Side-chain replacements in a nanobody against a Rhabditida protein-disulfide reductase

The target was a protein-disulfide reductase from Rhabditida, possibly a single domain of it: MSELLAGVKLMDQDLEPVDPEVLKGKVVGLYFSAGWCPPCRQFTPKLKRFYEEIKKTHPEFEVIFVSRDKESQDLNEYFAEHMGSWLAIPFGEPKIQELLAQYEVKTIPSMRIIKPNGDVVVQDARTEIQEKGSDPEALWEEWLAFYE

The starting nanobody, numbered sequentially along the chain, was: QVQLQESGGGLVQAGGSLRLSCAASGRTSELRAMGWFRQAPGKEREFVAAISLNYDYTKYVDSVKGRFTISRDNSKNTVYLEMNSLKPEDTAVYYCGAAKRFRPRGITPESINYWGQGTQVTVSS

Computed backbone of the complex, before any changes:
Amino acid sequence: MSELLAGVKLMDQDLEPVDPEVLKGKVVGLYFSAGWCPPCRQFTPKLKRFYEEIKKTHPEFEVIFVSRDKESQDLNEYFAEHMGSWLAIPFGEPKIQELLAQYEVKTIPSMRIIKPNGDVVVQDARTEIQEKGSDPEALWEEWLAFYE
Amino acid sequence: QVQLQESGGGLVQAGGSLRLSCAASGRTSELRAMGWFRQAPGKEREFVAAISLNYDYTKYVDSVKGRFTISRDNSKNTVYLEMNSLKPEDTAVYYCGAAKRFRPRGITPESINYWGQGTQVTVSS
């Protein structure tokens, strides 16, 4: 788990707290998104399908929703009602702005894949999933070629 | 054990307003959500609105969006349903419900652990 994710507050799809220790040893997709964003709403179902397939054979994959929603209700609604069974950083957490700054996120939807040590494996996972996500295992194997 | 006490029902003309209240007592610390369901004669009890007691999250059935507002007091032991622009179709017995688990994707009568006795709302044309 990268130092940037150390001590991060997390919640699951039922909005219940999750111990960040669950990220230990995981390959993490940081998903920058928001409920007000039409391209995000179009992409999220594709990410959900990809995630569900990959988790069947690669339980080390996890996704964290990093929200650009402007109000707590909007974040919680988008996450709980429209996303997959992954994790989110709760509204108001300073980690949200830290991650946006660290990875220089200028547009959404955006997604980065990071190693357990925090190094970026895939800079533009959103495009990769959109173009190649119909064959999830092949795409995962491409990503693992960088995971050395 | 949790007890729920509804109040605020009554008869109102179409276009009018009512405010329902539900006070929870007993072991309320175990509750995660509260909400309102309604049941018209001959119909199944249907979801109206819910509010999380732990997070900023409310949900409404589509037919009441923009007309009904669910809220809670600072103690989180009382929830309210403000009903505006009432229609004859809103006529029903309104039940307060409380849940020990909040499942935003599955708010059904079966997910409710505690029910109030109900309060009648009648909207005349």
């Amino acid at each position: 788990m990268s130092e940037l994710l150390a001590g991060v507050k997390l919640m699951d799809q039922d909005l219940e707290p999750v111990d960040p220790e669950v990220l230990k040893g995981k390959v993490v997709g940081l998903y920058f998104s928001a409920g007000w964003c039409p391209p995000c709403r179009q992409f999220t179902p594709k990410l959900k399908r990809f995630y569900e397939e990959i988790k069947k054979t690669h339980p080390e994959f996890e996704v964290i929703f990093v929200s650009r929603d402007k109000e707590s209700q909007d974040l919680n609604e988008y996450f709980a009602e429209h996303m997959g069974s992954w994790l989110a950083i709760p509204f108001g957490e300073p980690k949200i702005q830290e991650l946006l700054a660290q990875y220089e996120v200028k547009t959404i939807p955006s997604m980065r894949i990071i190693k357990p040590n925090g190094d970026v494996v895939v800079q533009d996972a959103r495009t990769e999933i959109q173009e190649k996500g119909s064959d999830p295992e092949a795409l995962w194997e491409e990503w693992l070629a960088f995971y050395e | 054990q949790v007890q729920l006490q509804e109040s605020g029902g009554g008869l109102v003309q179409a276009g009018g307003s009512l405010r329902l209240s539900c006070a929870a007592s007993g072991r309320t610390s175990e509750l995660r959500a509260m909400g309102w369901f309604r049941q018209a004669p001959g119909k199944e009890r249907e979801f109206v609105a819910a509010i999380s007691l732990n997070y900023d999250y409310t949900k409404y059935v589509d037919s009441v969006k923009g007309r009904f507002t669910i809220s809670r007091d600072n103690s989180k032991n009382t929830v309210y349903l403000e009903m505006n622009s009432l229609k004859p179709e809103d006529t029903a017995v309104y039940y307060c419900g409380a849940a020990k688990r909040f499942r935003p994707r599955g708010i059904t009568p079966e997910s409710i652990n505690y029910w109030g006795q109900g309060t009648q709302v009648t909207v005349s044309s």

All structures and changes in binding described here came from computational prediction, and none was measured experimentally.

The first variant, p.Arg105His, came out behind the starting design in the prediction. In the binder's CDR3, Arg105 had rested against target Gln13, Ala80 and Glu81 and hydrogen-bonded to the backbone of Ala80 and Met83, despite the nearby positive charge of Lys48. With histidine, no reliable binding pose emerged. The shorter side chain probably could not reproduce arginine's reach to those backbone groups.

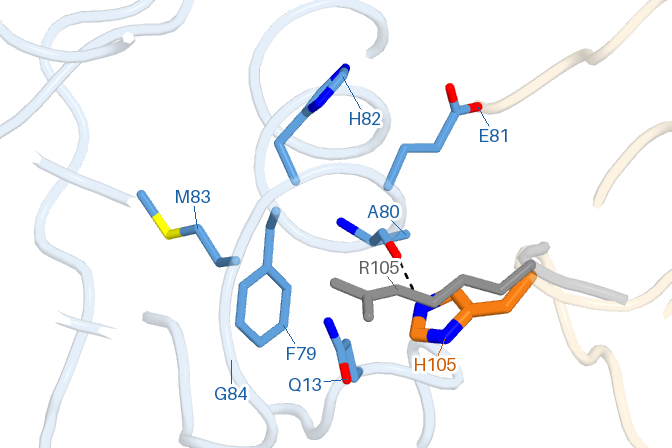
The p.Arg105His replacement near target Gln13, Ala80 and Met83, with the old side chain gray, the new one orange and target residues blue. Dashes in these pictures mark polar contacts in a single prediction; a bond that most other predictions lack is treated as absent in the text.

Next door in CDR3, p.Pro104Val was expected to reduce affinity. Proline had touched target Asp14 and Ala80, whereas valine kept only Ala80, and binder Arg103 also stopped packing against Asp14. The rigid proline ring may have held this stretch of the loop in a shape that fitted the target.

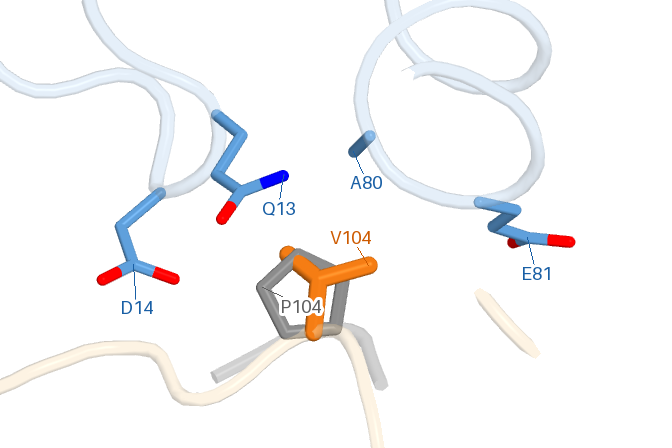
The p.Pro104Val replacement beside target Asp14 and Ala80.

The pair p.Phe102Arg/p.Arg105His fell far behind in the prediction. Binder Phe102 had only grazed target Asp14, and the variant could not be placed on the target with confidence. The drop exceeded that for His105 alone, suggesting that an arginine at 102 added to the harm, even with an acidic target residue nearby.

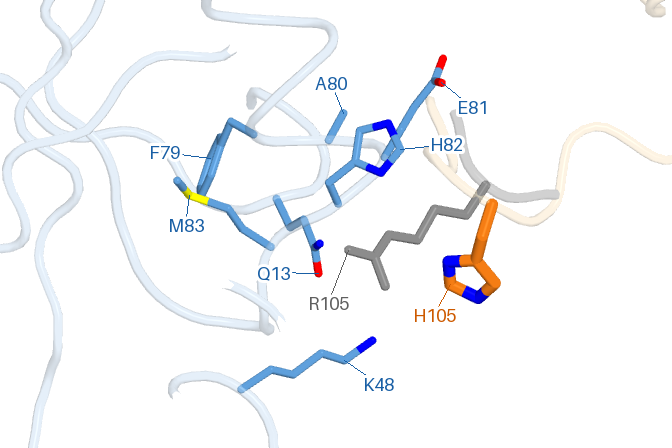
The p.Arg105His replacement in this pair, with target Gln13, Lys48, Ala80 and Met83.

With p.Asp56Thr/p.Arg105Ser, affinity was expected to fall. Asp56, in the binder's CDR2, had lain against target Ser72 and hydrogen-bonded through its backbone to Asn76, while Arg105 had supplied the bonds to the Ala80 and Met83 backbone. No dependable pose remained. Serine was probably too short to stand in for arginine, but its effect could not be separated from that of Thr56.

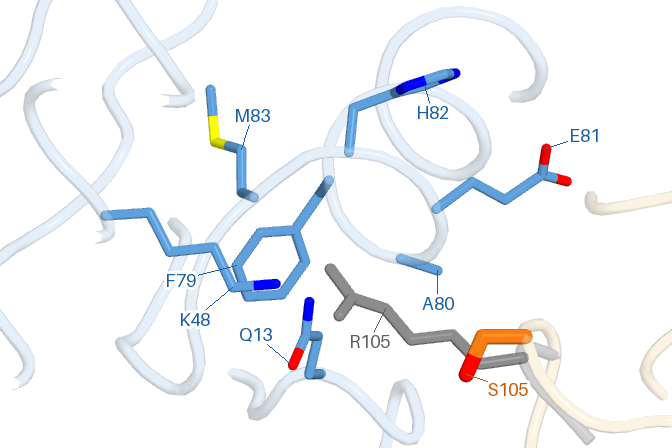
The p.Arg105Ser replacement near target Gln13, Lys48, Ala80 and Met83.

A double replacement in CDR2, p.Tyr55Ile/p.Tyr57Ser, came out far behind in the prediction. Binder Tyr55 had packed against target Leu15 and hydrogen-bonded to its backbone. Tyr57 had spanned Leu15 and the helical residues Asn76, Glu77 and Glu81, with hydrogen bonds to Glu81 and, through its own backbone, Gln73. The variant had no trustworthy pose, plausibly because losing both rings removed much of the surface joining the target's loop to its helix.

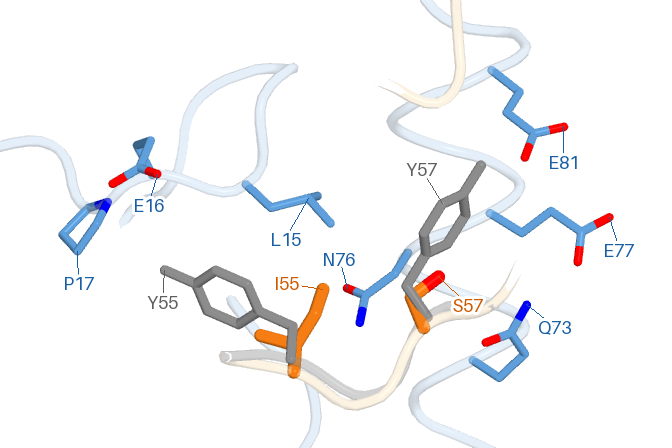
The p.Tyr55Ile/p.Tyr57Ser variant laid onto the earlier pose, with target Leu15, Asn76, Glu77 and Glu81.

The variant p.Ser29Phe/p.Asn54Leu was expected to enhance affinity and became the baseline. Binder position 29, in CDR1, made no lasting target contact before or after. In CDR2, Asn54 had made none either, but Leu54 settled against target Pro17, a natural partner for a nonpolar side chain. Binder Tyr55 also reached Pro90, Phe102 reached Leu15, and Arg101 formed a salt bridge with Asp14, while Tyr57 gave up its backbone bond to Gln73 and its packing on Glu81. Leucine offered the more visible explanation, although neither replacement was tested alone.

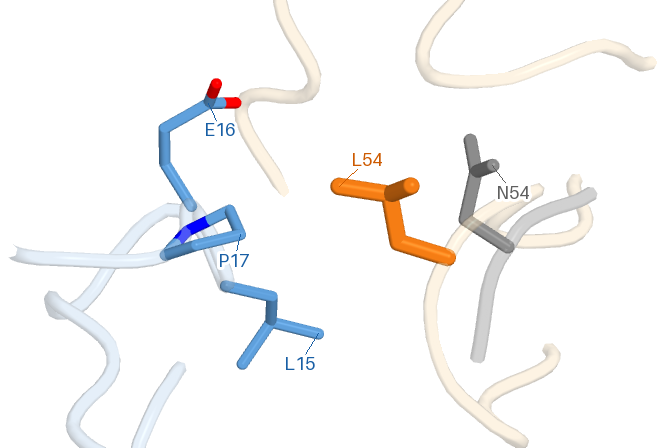
The p.Asn54Leu replacement beside target Leu15, Glu16 and Pro17.

On this new baseline, p.Phe102Leu came out behind in the prediction. Leucine still touched target Leu15, as phenylalanine had, but the binder shifted. Its Tyr57 left Leu15 and Asn76 for Ser72 and the backbone of Phe91, Asp56 lost its bond to Asn76, and Tyr55 gained one to the Leu15 backbone. The aromatic ring at 102 therefore seemed to help position the whole binder.

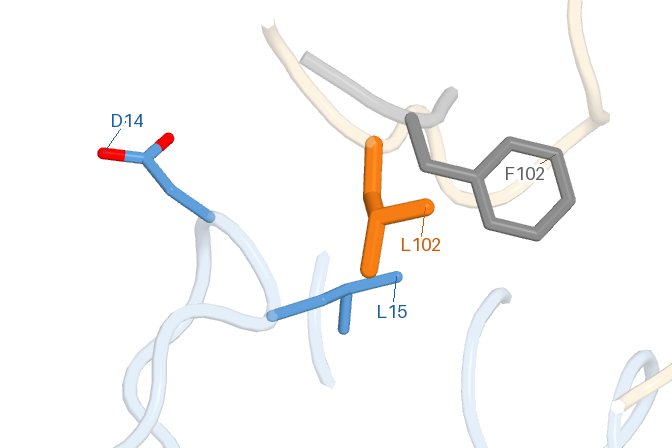
The p.Phe102Leu replacement near target Asp14 and Leu15, with the old binder laid onto the new pose.

A large reduction in affinity was expected for p.Tyr57Asp/p.Arg101Leu. Binder Tyr57 had covered target Leu15, Asn76 and Glu77 and hydrogen-bonded to Glu81, and Arg101 in CDR3 had paired with Asp14. The prediction found no convincing pose. Either replacement could have been responsible, since one put a negative charge near the target's glutamates and the other removed a salt bridge.

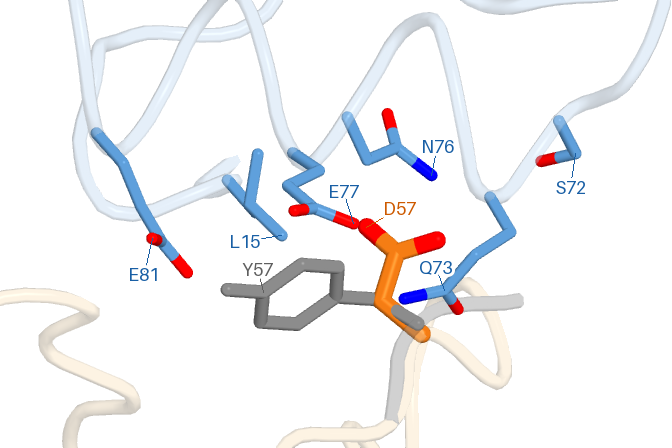
The p.Tyr57Asp replacement laid onto the earlier pose, among target Leu15, Asn76, Glu77 and Glu81.

Shortening a CDR2 side chain with p.Leu54Val left the design behind the baseline in the prediction. Valine did not keep leucine's contact with target Pro17, and binder Phe102 lost Leu15 as well. As asparagine had also failed to engage Pro17, this position appeared to need both nonpolar character and enough length.

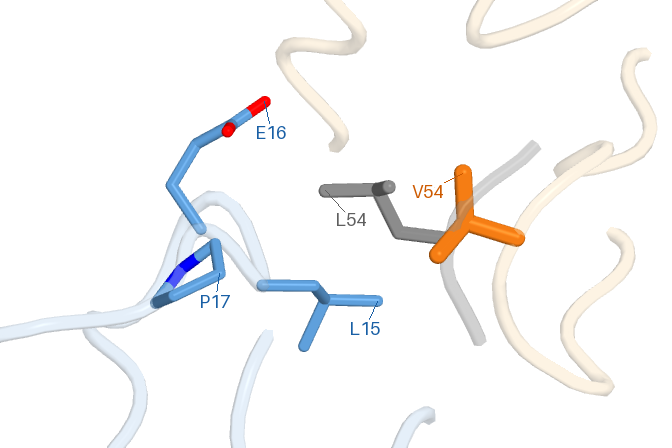
The p.Leu54Val replacement near target Leu15 and Pro17.

The replacement p.Tyr55Phe finished about level with the baseline in the prediction and was not kept. Phenylalanine lay against target Met11, Leu15 and Pro90 just as tyrosine had, and binder Tyr57 picked up a contact with Gln73. In this pose, the ring apparently did the work on the nonpolar patch, and the hydroxyl was dispensable.

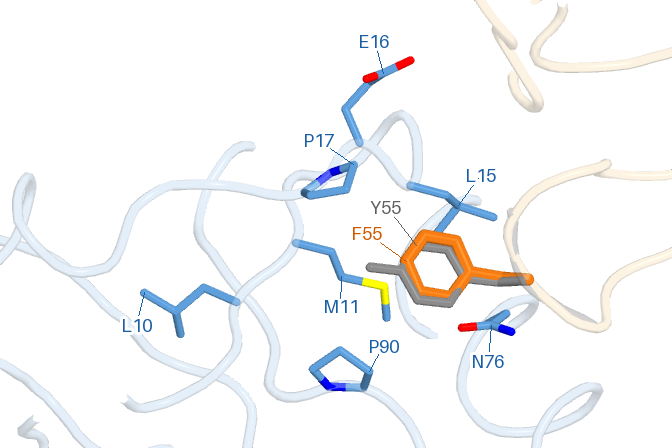
The p.Tyr55Phe replacement among target Met11, Leu15 and Pro90.

In CDR3, p.Pro104Tyr/p.Arg105Thr was expected to reduce affinity sharply. Tyr104 kept proline's contacts with target Asp14 and Ala80 and extended to Leu15, Asn76 and Glu77. Thr105 touched only Ala80, without arginine's Gln13 contact or its bonds to the target backbone. The pose moved: binder Tyr55 traded Met11 and Leu15 for Pro17, Arg32 stopped packing against Glu16, and Phe102 formed a backbone bond to that residue. The broader footprint at 104 evidently did not compensate for the contacts disturbed elsewhere.

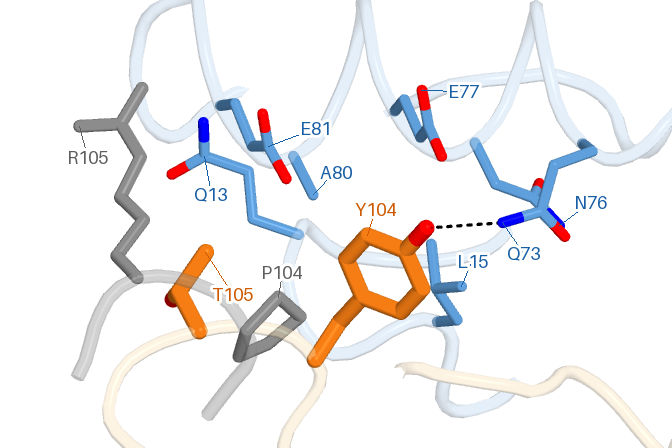
The p.Pro104Tyr/p.Arg105Thr replacements with target Gln13, Leu15, Asn76, Glu77 and Ala80.

Further along CDR3, p.Ile112Tyr came out ahead in the prediction and joined Phe29 and Leu54 in the baseline. Neither isoleucine nor tyrosine made a persistent target contact. In CDR2, however, binder Tyr57 gained packing against target Gln73, and Thr58 gained a hydrogen bond to it. The effect was presumably indirect, perhaps through the shape of CDR3, but the contacts did not show how.

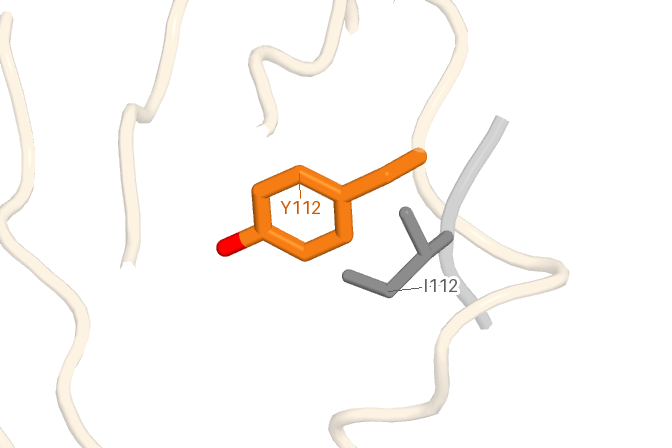
The p.Ile112Tyr replacement, with no target residue close enough to be drawn.

Against that baseline, p.Lys100Leu/p.Phe102Leu trailed by a wide margin in the prediction. Binder Lys100 had no stable target contact, whereas Phe102 had rested on Leu15. The variant lacked a credible pose. The earlier result at 102 made the missing ring a likely cause, though a contribution from Leu100 remained possible.

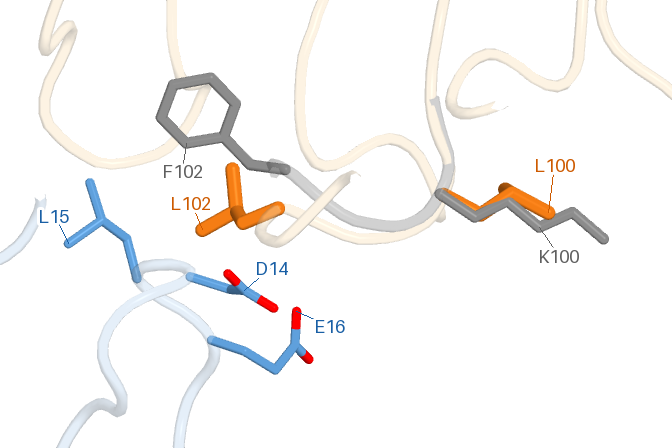
The p.Lys100Leu/p.Phe102Leu variant laid onto the earlier pose, near target Asp14, Leu15 and Glu16.

For p.Ala33Gly/p.Phe102Leu, affinity was expected to drop steeply. Ala33, in the binder's CDR1, had not consistently touched the target, and Phe102 had again supplied a contact with Leu15. No pose could be assigned with confidence. Glycine might have loosened CDR1, but this pair could not distinguish that from the effect of Leu102.

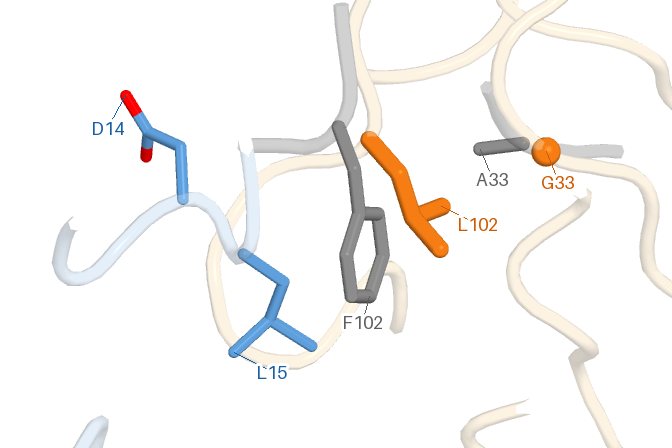
The p.Ala33Gly/p.Phe102Leu replacements with target Asp14 and Leu15.

Tried alone on the baseline carrying Tyr112, p.Phe102Leu came out far behind in the prediction. Where phenylalanine had leaned on target Leu15, leucine left the binder without a reliable pose. This replacement was thus enough to account for a large loss in both preceding pairs, so they said little about binder positions 33 and 100. Why it cost more here than before Tyr112 was introduced was not clear from the contacts.

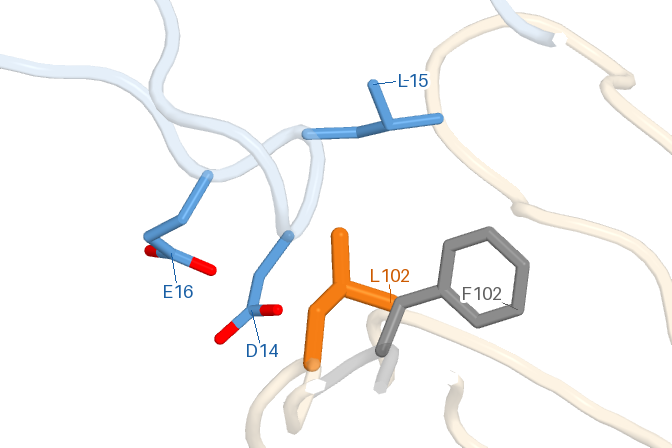
The p.Phe102Leu replacement laid onto the earlier pose, near target Asp14, Leu15 and Glu16.

The best design overall carried p.Ser29Phe/p.Asn54Leu/p.Ile112Tyr. It came out far ahead of the starting nanobody in the prediction, although confidence in its modelled interface was only moderate.

Its sequence was: QVQLQESGGGLVQAGGSLRLSCAASGRTFELRAMGWFRQAPGKEREFVAAISLLYDYTKYVDSVKGRFTISRDNSKNTVYLEMNSLKPEDTAVYYCGAAKRFRPRGITPESYNYWGQGTQVTVSS

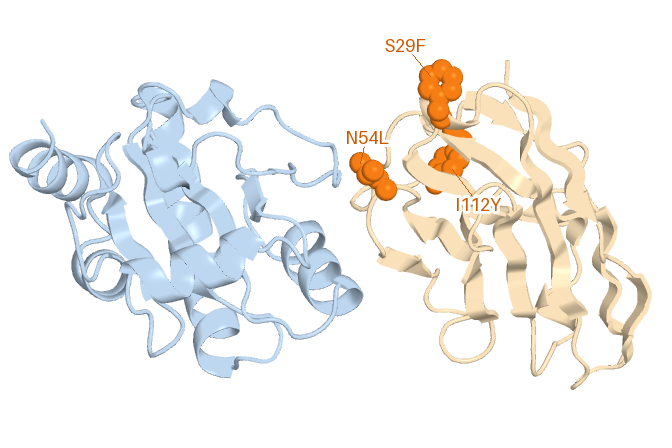
The final complex, with the target pale blue, the binder pale orange and the side chains that differ from the start as orange spheres.

The predictions favored a binder that covered the target's nonpolar loop residues while holding the neighboring helical surface. That meant leucine at binder position 54 against target Pro17, tyrosine or phenylalanine at 55 against Met11, Leu15 and Pro90, and phenylalanine at 102 against Leu15. Binder Tyr57 linked Leu15 to Gln73, Asn76, Glu77 and Glu81, flanked by hydrogen bonds from Asp56 to Ser72 and Asn76 and from Thr58 to Gln73. Positions 56 and 57 were replaced only in pairs, so their individual requirements were less certain.

Around this core, the best model matched acidic target residues with basic binder side chains: Arg32 and Arg101 at Glu16, Arg103 at Asp14, and Lys59 at Glu81. The predictions also favored proline at binder position 104 against Asp14 and Ala80, a long arginine at 105 reaching the Ala80 backbone, and tyrosine at 112 away from the interface. Phe29 was carried along without its own contribution being established. The changes to avoid, by these predictions, were shortening Leu54 or Arg105, replacing Pro104, removing the ring at 102, and taking away Tyr57 together with Tyr55 or Arg101.